Designing a minibinder against a Catenibacterium Panacea domain-containing protein

The chemical problem at this site was one of mixed character. Aliphatic and aromatic side chains lay among charged ones and exposed backbone groups, so a binder had to cover nonpolar surface while accommodating the polar atoms beside it. The target was a Panacea domain-containing protein from Catenibacterium, possibly just one domain of it, and the binder was a 70-residue minibinder.

Target sequence: MSNLQELFVLSDKMRQVIAYLFKGLNEVTPLMLQKLLYLIQGTSYALYDHPMFIEHSQAWVHGPVYPDVYHLFKQFSFNPIDDDRFVLFEELENTLSEEECHVIDLVIHTYGLYSTKVLETITHTQDPWISARKGYKGTVPSHEPIIEENIRNYFHTLDRQYDFSHREGIDHYIHDIIM

Starting binder sequence: MTEKEKIKEEIEIVKKAIRIALEKIDILEKKRKKVKKDKGKAKKIQEKIDELTIIVTGLVEILLELRKQL

The two are predicted to dock like this:
């Protein structure tokens, strides 16, 4: 499958979210992109009781991964995404709603300030990933889907405790769980 | 001191250990970025990151078990 064909496997909303992230971040690696997408989905459930996009993540060893997004960018490994695909995303017209942009901005300005390994560690403390990994030891690879209802319920619980509608609430959660 | 207070103290000790390990990983990731064109050096740094990642994974398991006791 060519790189252009891989781009069109993604839903319009996923492409729009990635484009927004590319504009809002100075640079992003493939692994960082995966963690931010998952946290955006969870934050969307927390604030608006609605998923950001239709794609479902899988419980990989290093945290949640969106396989179609992974395949699109895997050649960059630990390096920033910086080729013709990056340019194509930068040229996309923004069609996200005000609410959708709010979710992404919150994630960029909280979780986005931390390293990928910190974000991976956070996802390893969260029940949706843990539950999907049940029956797999440590580094055993798994492609088990992370159940969307579990993500929804878990992030609602976090929002009730920390108030995810504000940066301070998300920052408090991050410090409480890890920092 | 109550049992719950002891558990909370243990949680803070484990969180500190996780934070220290993550700070070491952050330093190594920055170092790896500086030598990304030297694949031999980048691989050796990645091996150190992988070792610390295993430690973090074990500490997270301990952290989660302690939190169940609260």
């Amino acid at each position: 499958m060519s790189n252009l064909q891989e781009l069109f496997v993604l839903s319009d909303k996923m492409r729009q979210v990635i484009a927004y992230l590319f504009k809002g971040l100075n640079e992003v690696t493939p692994l960082m992109l995966q963690k931010l997408l998952y946290l955006i989905q969870g934050t969307s459930y927390a604030l608006y009781d609605h998923p950001m996009f239709i794609e479902h993540s899988q419980a990989w060893v290093h945290g949640p991964v969106y396989p179609d997004v992974y395949h699109l960018f895997k050649q960059f490994s630990f390096n920033p995404i910086d080729d013709d695909r990056f340019v194509l995303f930068e040229e996309l017209e923004n069609t996200l709603s005000e609410e959708e942009c709010h979710v992404i901005d919150l994630v960029i300005h909280t979780y986005g300030l931390y390293s990928t390994k910190v974000l991976e560690t956070i996802t390893h403390t969260q029940d949706p990933w843990i539950s999907a990994r049940k029956g797999y030891k440590g580094t055993v690879p798994s492609h088990e889907p992370i159940i969307e209802e579990n993500i929804r319920n878990y992030f609602h619980t976090l929002d009730r405790q920390y108030d995810f509608s504000h940066r301070e609430g998300i920052d408090h959660y991050i410090h409480d769980i890890i920092m | 001191m109550t049992e719950k207070e002891k558990i909370k103290e243990e949680i803070e000790i484990v969180k500190k250990a996780i934070r220290i390990a993550l700070e070491k990983i952050d330093i190594l990731e920055k170092k790896r970025k500086k030598v990304k064109k030297d694949k031999g050096k980048a691989k050796k740094i990645q091996e150190k990151i992988d070792e610390l990642t295993i430690i973090v994974t074990g500490l997270v398991e301990i952290l989660l078990e302690l939190r169940k006791q609260l």

All structures and outcomes described here came from computation, and none was measured in an experiment.

In the starting model, the binder's first helix ran from the target's C-terminal residues, Asp176 to Met179, past Lys117 and Val118 to the loop bearing Phe78. The second helix met the target at Thr125, Asp176 and Ile177. Each candidate carried one binder edit, chosen by a script, and was compared with the incumbent, the best design up to that point.

1. The edit p.Leu22Tyr ranked far worse than the starting design. Leu22, on the binder's first helix, had rested against the target's Lys117 and Val118. With tyrosine there, the complex could not be modelled with confidence, so no new contacts could be assigned. A large, rigid ring may have been too much for the space that leucine filled.

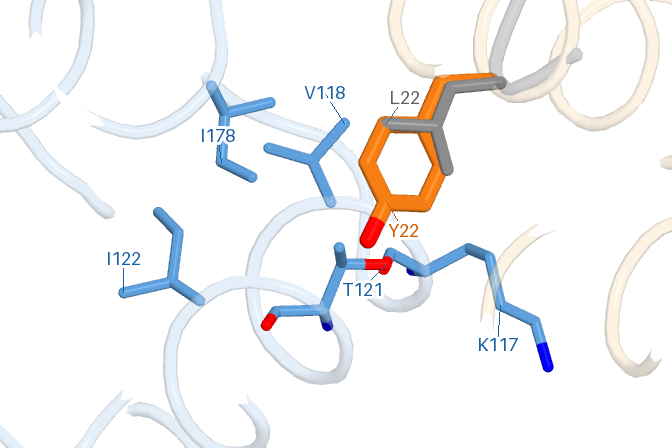
The p.Leu22Tyr variant laid onto the earlier design's pose near Lys117, Val118 and Thr121, with the old side chain gray, the new one orange and target residues blue. Only one of the repeated predictions is pictured each time, with dashes for its possible hydrogen bonds; only those that persist from model to model count as bonds in the text.

2. With p.Leu64Glu, predicted affinity was lower. Leu64, on the second helix, had lain against the target's Thr125, and the glutamate variant gave no reliable binding geometry. Carboxylates are costly to strip of water, and this one may have found no compensating partner. The starting design remained the incumbent.

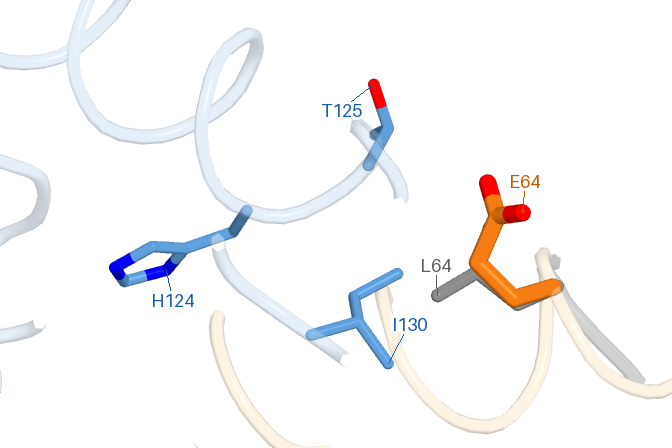
The p.Leu64Glu edit beside target residues His124, Thr125 and Ile130.

3. Predicted binding was greatly improved by p.Lys33Tyr. Lys33, late in the first helix, had formed a salt bridge with the target's Glu27, whereas the tyrosine leaned on Asn79, in a target loop. Exposed salt bridges often contribute little because water competes for both charges, and a ring covering the loop may have been the better bargain, although so modest a change in contacts did not fully explain the size of the gain. This candidate became the incumbent.

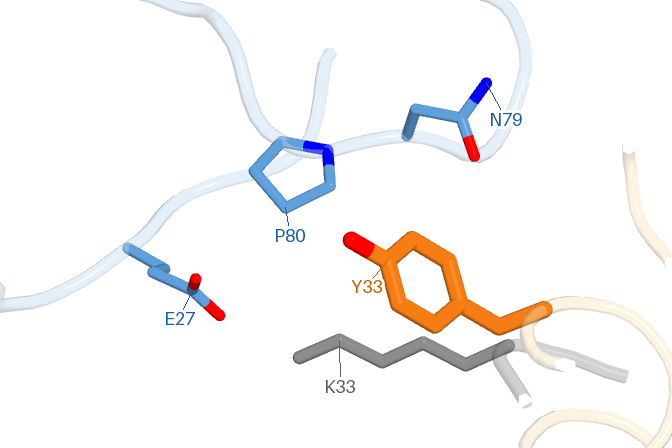
The p.Lys33Tyr edit with target residues Glu27, Asn79 and Pro80.

4. The next edit, p.Lys15Met, was expected to reduce affinity sharply. Lys15, on the first helix, had donated hydrogen bonds to the backbone of the target's His175 and Asp176 while lying along Ile178. Methionine touched Ile177, Ile178 and Met179 but could not make those bonds. Binder Leu64 picked up target Ile130, but Ile18 lost Ile178, and Arg67 lost both its packing and its backbone bond with Ile177. Nonpolar contact was apparently a poor substitute for an ammonium group among the carbonyls at a helix end.

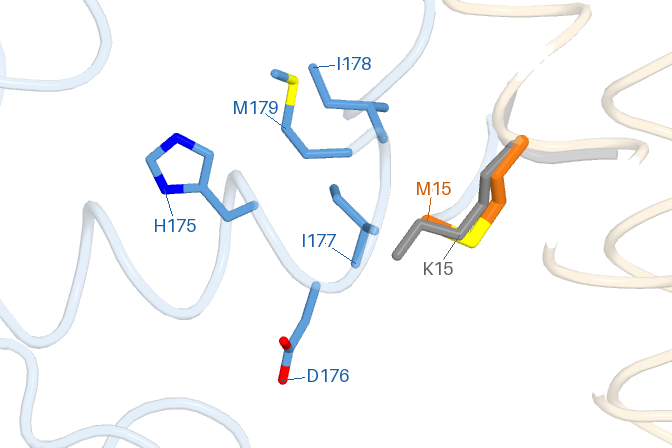
The p.Lys15Met edit against the target segment from His175 to Met179.

5. At the same position, p.Lys15Arg also ranked far worse. Arginine kept the positive charge and the backbone bonds to the target's His175 and Asp176, but it lay against Asp176 instead of Ile178. Again, binder Ile18 came off Ile178 and Arg67 lost its bond to the Ile177 backbone. Charge and hydrogen bonding were evidently not enough, and lysine's slender shape probably mattered too.

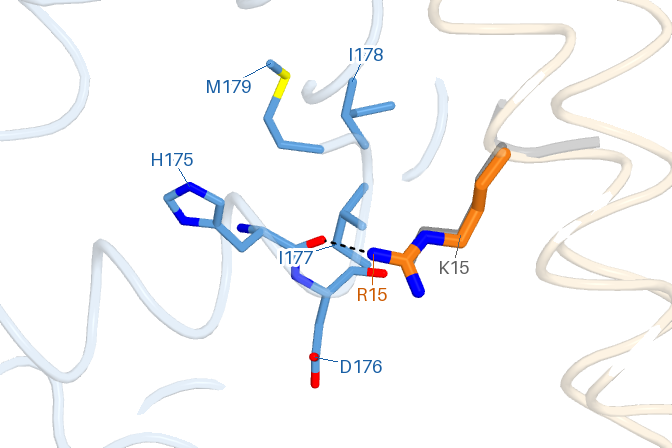
The p.Lys15Arg edit near target residues His175, Asp176 and Ile178.

6. Predicted affinity was higher with p.Leu64Asn. Leucine's contact with the target's Thr125 gave way to a hydrogen bond from asparagine to the backbone of His124. On the binder's first helix, Arg19 gained a bond to the Ile178 backbone and Leu22 reached Thr121. Set beside the earlier glutamate, this suggested that the position welcomed a short, neutral amide able to donate a hydrogen bond, rather than polarity of any kind. The new incumbent carried Tyr33 and Asn64.

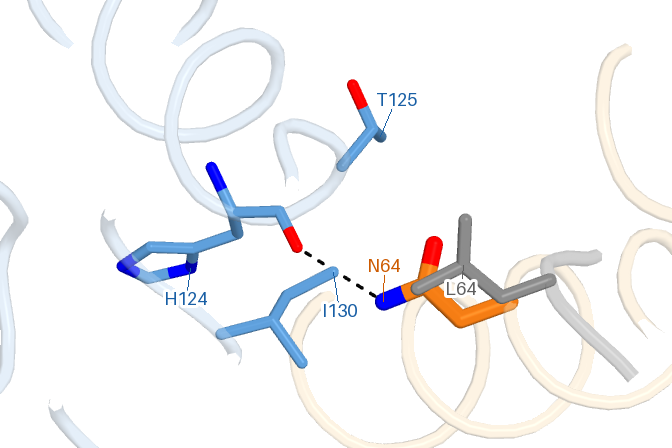
The p.Leu64Asn edit alongside target residues His124, Thr125 and Ile130.

7. The candidate bearing p.Ile25Glu ranked worse. Ile25, on the first helix, had sat against the target's Lys117. Glutamate preserved that contact and added a salt bridge to it, but binder Arg19 no longer rested on Ile178, nor Leu22 on Thr121. Lysine has a hydrocarbon stem as well as a charged tip, and a branched nonpolar partner seemed to serve it better here than an opposite charge.

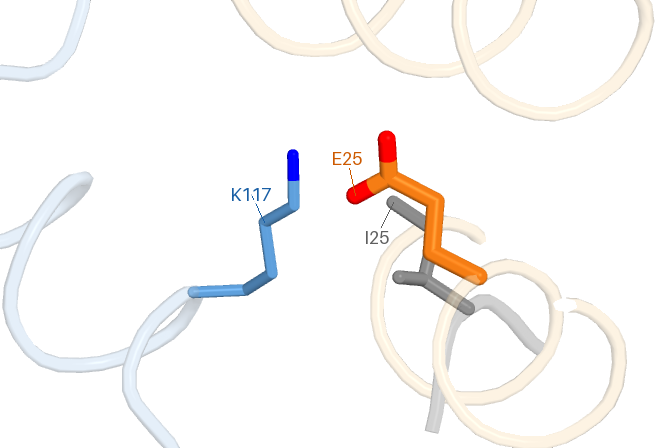
The p.Ile25Glu edit next to the target's Lys117.

8. Predicted binding was reduced by p.Arg32Lys. Arg32, on the first helix, had lain on the target's Phe78, which lysine only grazed. Since the charge was conserved, the likely loss was the flat guanidinium group, which is well suited to covering an aromatic ring.

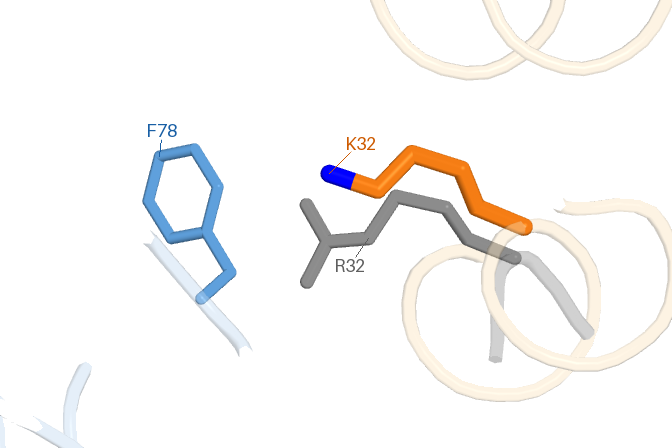
The p.Arg32Lys edit next to the target's Phe78.

9. After p.Asp26Phe, predicted affinity was essentially unchanged. Asp26, on the first helix, had made only glancing contact with the target's Ser115, and phenylalanine settled against it more fully. A small polar residue presumably offered the ring little nonpolar surface to bury. The edit was not retained.

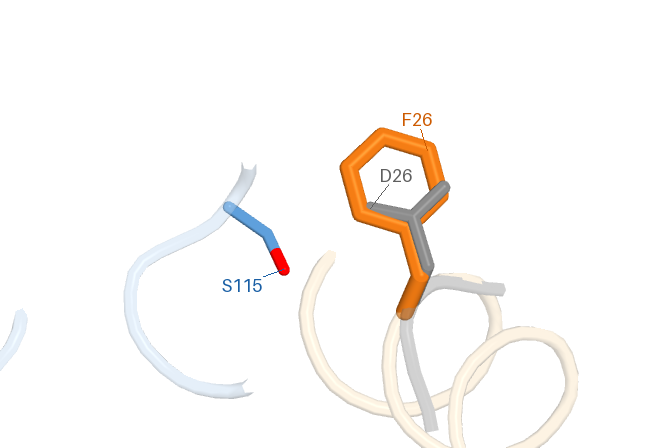
The p.Asp26Phe edit beside the target's Ser115.

10. The edit p.Ile25Ser was expected to reduce affinity. Serine scarcely reached the target's Lys117, which isoleucine had covered, and, as with glutamate, binder Arg19 lost its packing on Ile178 and Leu22 its contact with Thr121. Both polar replacements thus pointed to a need for nonpolar bulk at position 25.

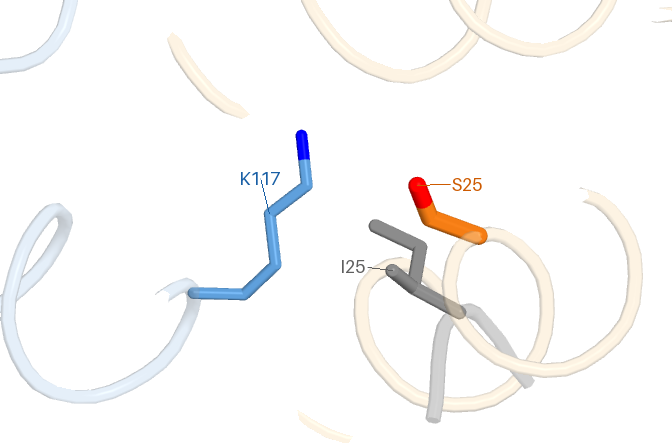
The p.Ile25Ser edit with the target's Lys117.

11. With p.Thr57Tyr, predicted binding was improved. Thr57, on the second helix, had only brushed the target's Gly138. Tyrosine reached Val61, Glu120, His124 and Thr139 and formed hydrogen bonds with His62 and Glu120, although binder Leu22 gave up Thr121. The ring appeared to fill space that threonine had left open, with its hydroxyl suiting the polar groups there. This candidate took over as incumbent, carrying Tyr33, Tyr57 and Asn64.

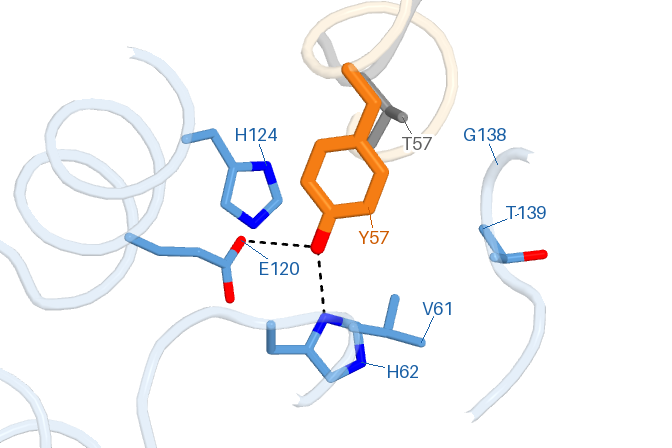
The p.Thr57Tyr edit among target residues Val61, His62, Glu120, His124 and Thr139.

12. The p.Val14Thr candidate ranked about level with the incumbent. Neither side chain at this first-helix position made a persistent contact with the target, and the two are nearly the same shape, which probably explained the indifference. Val14 stayed.

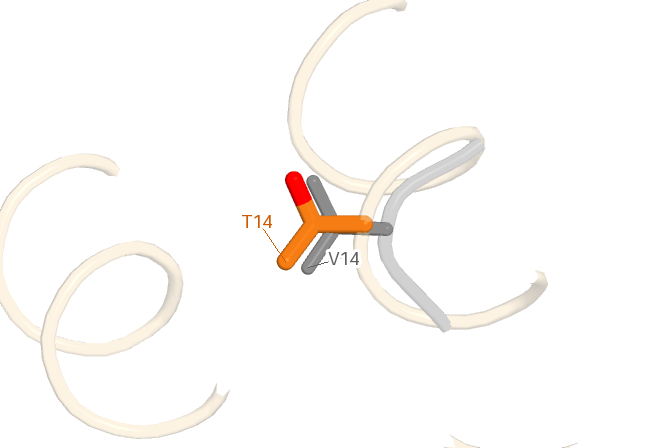
The p.Val14Thr edit, with no target residue near enough to be drawn.

13. Predicted affinity hardly moved with p.Leu63Thr. Leu63, on the second helix, had skimmed the target's Thr125, Ile177 and Ile178, while threonine made no lasting contact. Binder Lys15 gained Ile177 and Leu22 gained Ile178; in exchange, Tyr57 lost Val61, and Arg19 and Arg67 lost their backbone bonds to Ile178 and Asp176, respectively. These shifts may have offset one another, and the incumbent stood.

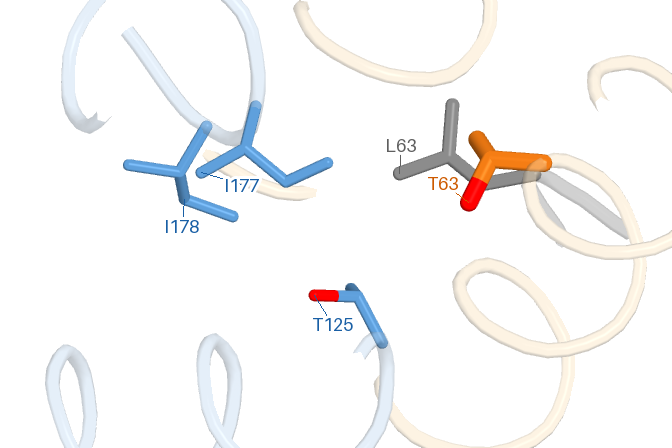
The p.Leu63Thr edit near target residues Thr125, Ile177 and Ile178.

14. The edit p.Leu22Ile left predicted binding about the same. Isoleucine met the target's Lys117 and Val118 just as leucine had, and binder Asp26 acquired a hydrogen bond to Ser115 without evident benefit. The position seemed to accept a different branching pattern at the same volume. Leucine was kept.

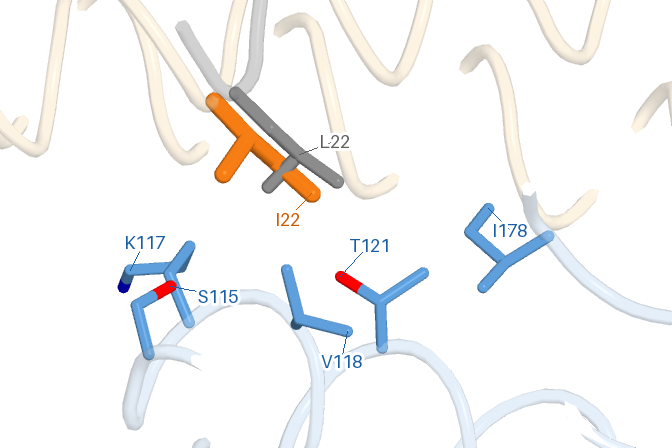
The p.Leu22Ile edit with target residues Ser115, Lys117 and Val118.

15. For p.Lys48Gln, the ranking was effectively unaltered, and the edit was not adopted. Neither residue at this second-helix position engaged the target consistently. Binder Ile18 lost its contact with Ile178, which suggested that the same loss could not by itself account for the earlier results at position 15.

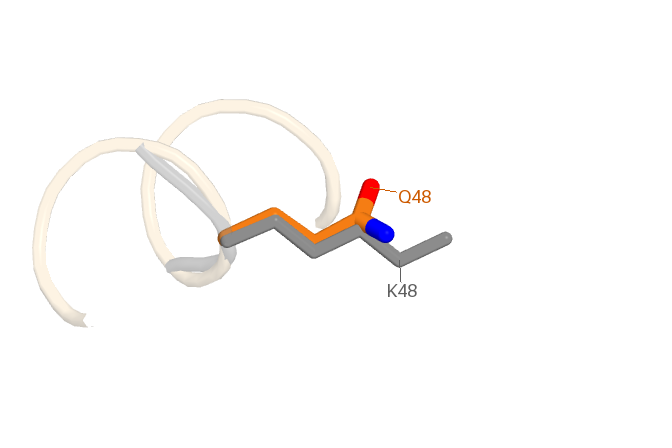
The p.Lys48Gln edit, with no target residue close enough to appear.

16. Predicted affinity was much lower with p.Leu22Gly. Leucine's packing against the target's Lys117 and Val118 vanished, and glycine held no stable contact in its place. Glycine also tends to weaken helices. Together with the tyrosine and isoleucine results, this implied that position 22 needed a medium-sized aliphatic side chain.

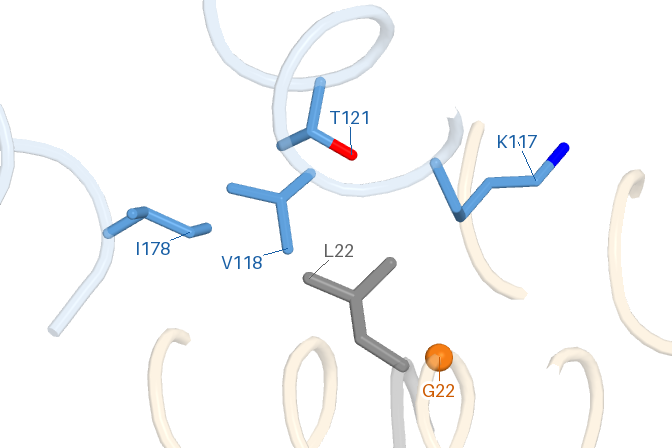
The p.Leu22Gly edit facing target residues Lys117, Val118 and Thr121.

17. The edit p.Lys15Trp ranked far worse than the incumbent. Tryptophan lay against the target's Thr121, Ile177 and Ile178 and bonded to the Ile177 backbone, but lysine's bonds to His175 and Asp176 were gone. Binder Ile18 lost Ile178, Leu22 lost Val118, and Arg19 lost its bond to the Met179 backbone. The indole probably crowded its neighbours, and like methionine and arginine it did not reproduce lysine's combination of backbone bonding and packing on Ile178.

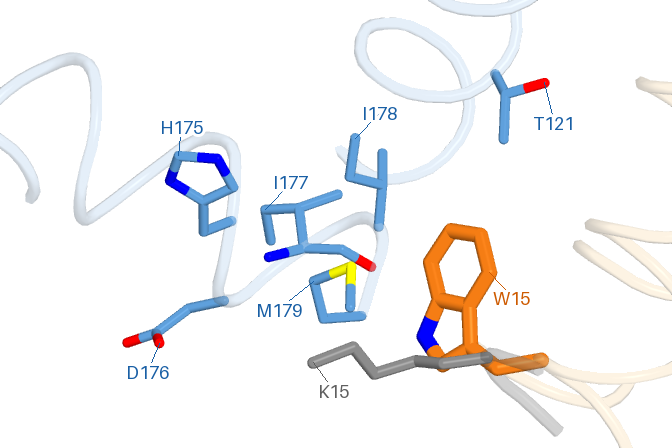
The p.Lys15Trp edit near target Thr121 and the segment from His175 to Met179.

The best design overall was the candidate from trial 11, which combined p.Lys33Tyr, p.Thr57Tyr and p.Leu64Asn. It ranked far better than the starting design, and its interface was modelled with confidence.

Final binder sequence: MTEKEKIKEEIEIVKKAIRIALEKIDILEKKRYKVKKDKGKAKKIQEKIDELTIIVYGLVEILNELRKQL

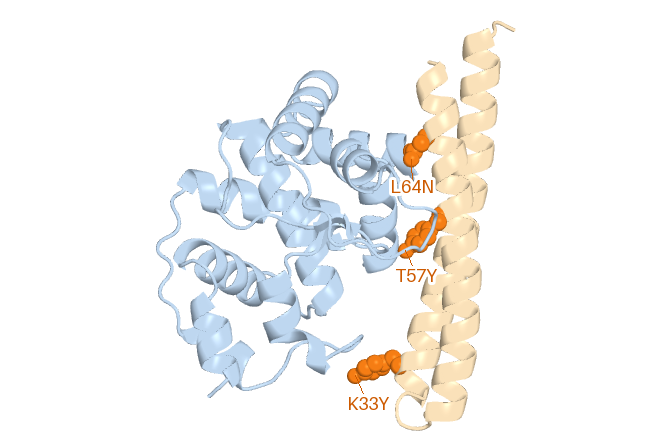
The whole final complex, with the target pale blue, the binder pale orange and the side chains that differ from the start as orange spheres.

Taken together, the predictions favored a binder that bonded to the target's exposed backbone and fitted closely over the side chains nearby. At the target's C-terminal end, they favored lysine at binder position 15, bonding to His175 and Asp176 while lying on Ile178. Binder Ile18, Arg19 and Arg67 also held this segment, though none was edited. Around the target's Lys117 and Val118, the preference was for leucine or isoleucine at position 22 and isoleucine at 25.

At the loop bearing the target's Phe78, the predictions favored arginine at binder position 32 and tyrosine at 33, although the tyrosine's contact with Asn79 was not among those of the final model, leaving its role uncertain. On the second helix, they favored tyrosine at 57, reaching the target's His62 and Glu120, and asparagine at 64, bonding to the His124 backbone. Binder Gln46, Thr53 and Val60 added untested contacts with Phe78, Lys117 and His124, respectively.

The predictions argued against methionine, arginine or tryptophan at 15, a much larger or smaller residue at 22, polar residues at 25, lysine at 32 and glutamate at 64. The edits tried at 14, 26, 48 and 63 made little difference. An added salt bridge or a bigger side chain was no guarantee of better predicted binding, and the designs that ranked best matched both the shape and the polarity of the target surface opposite them.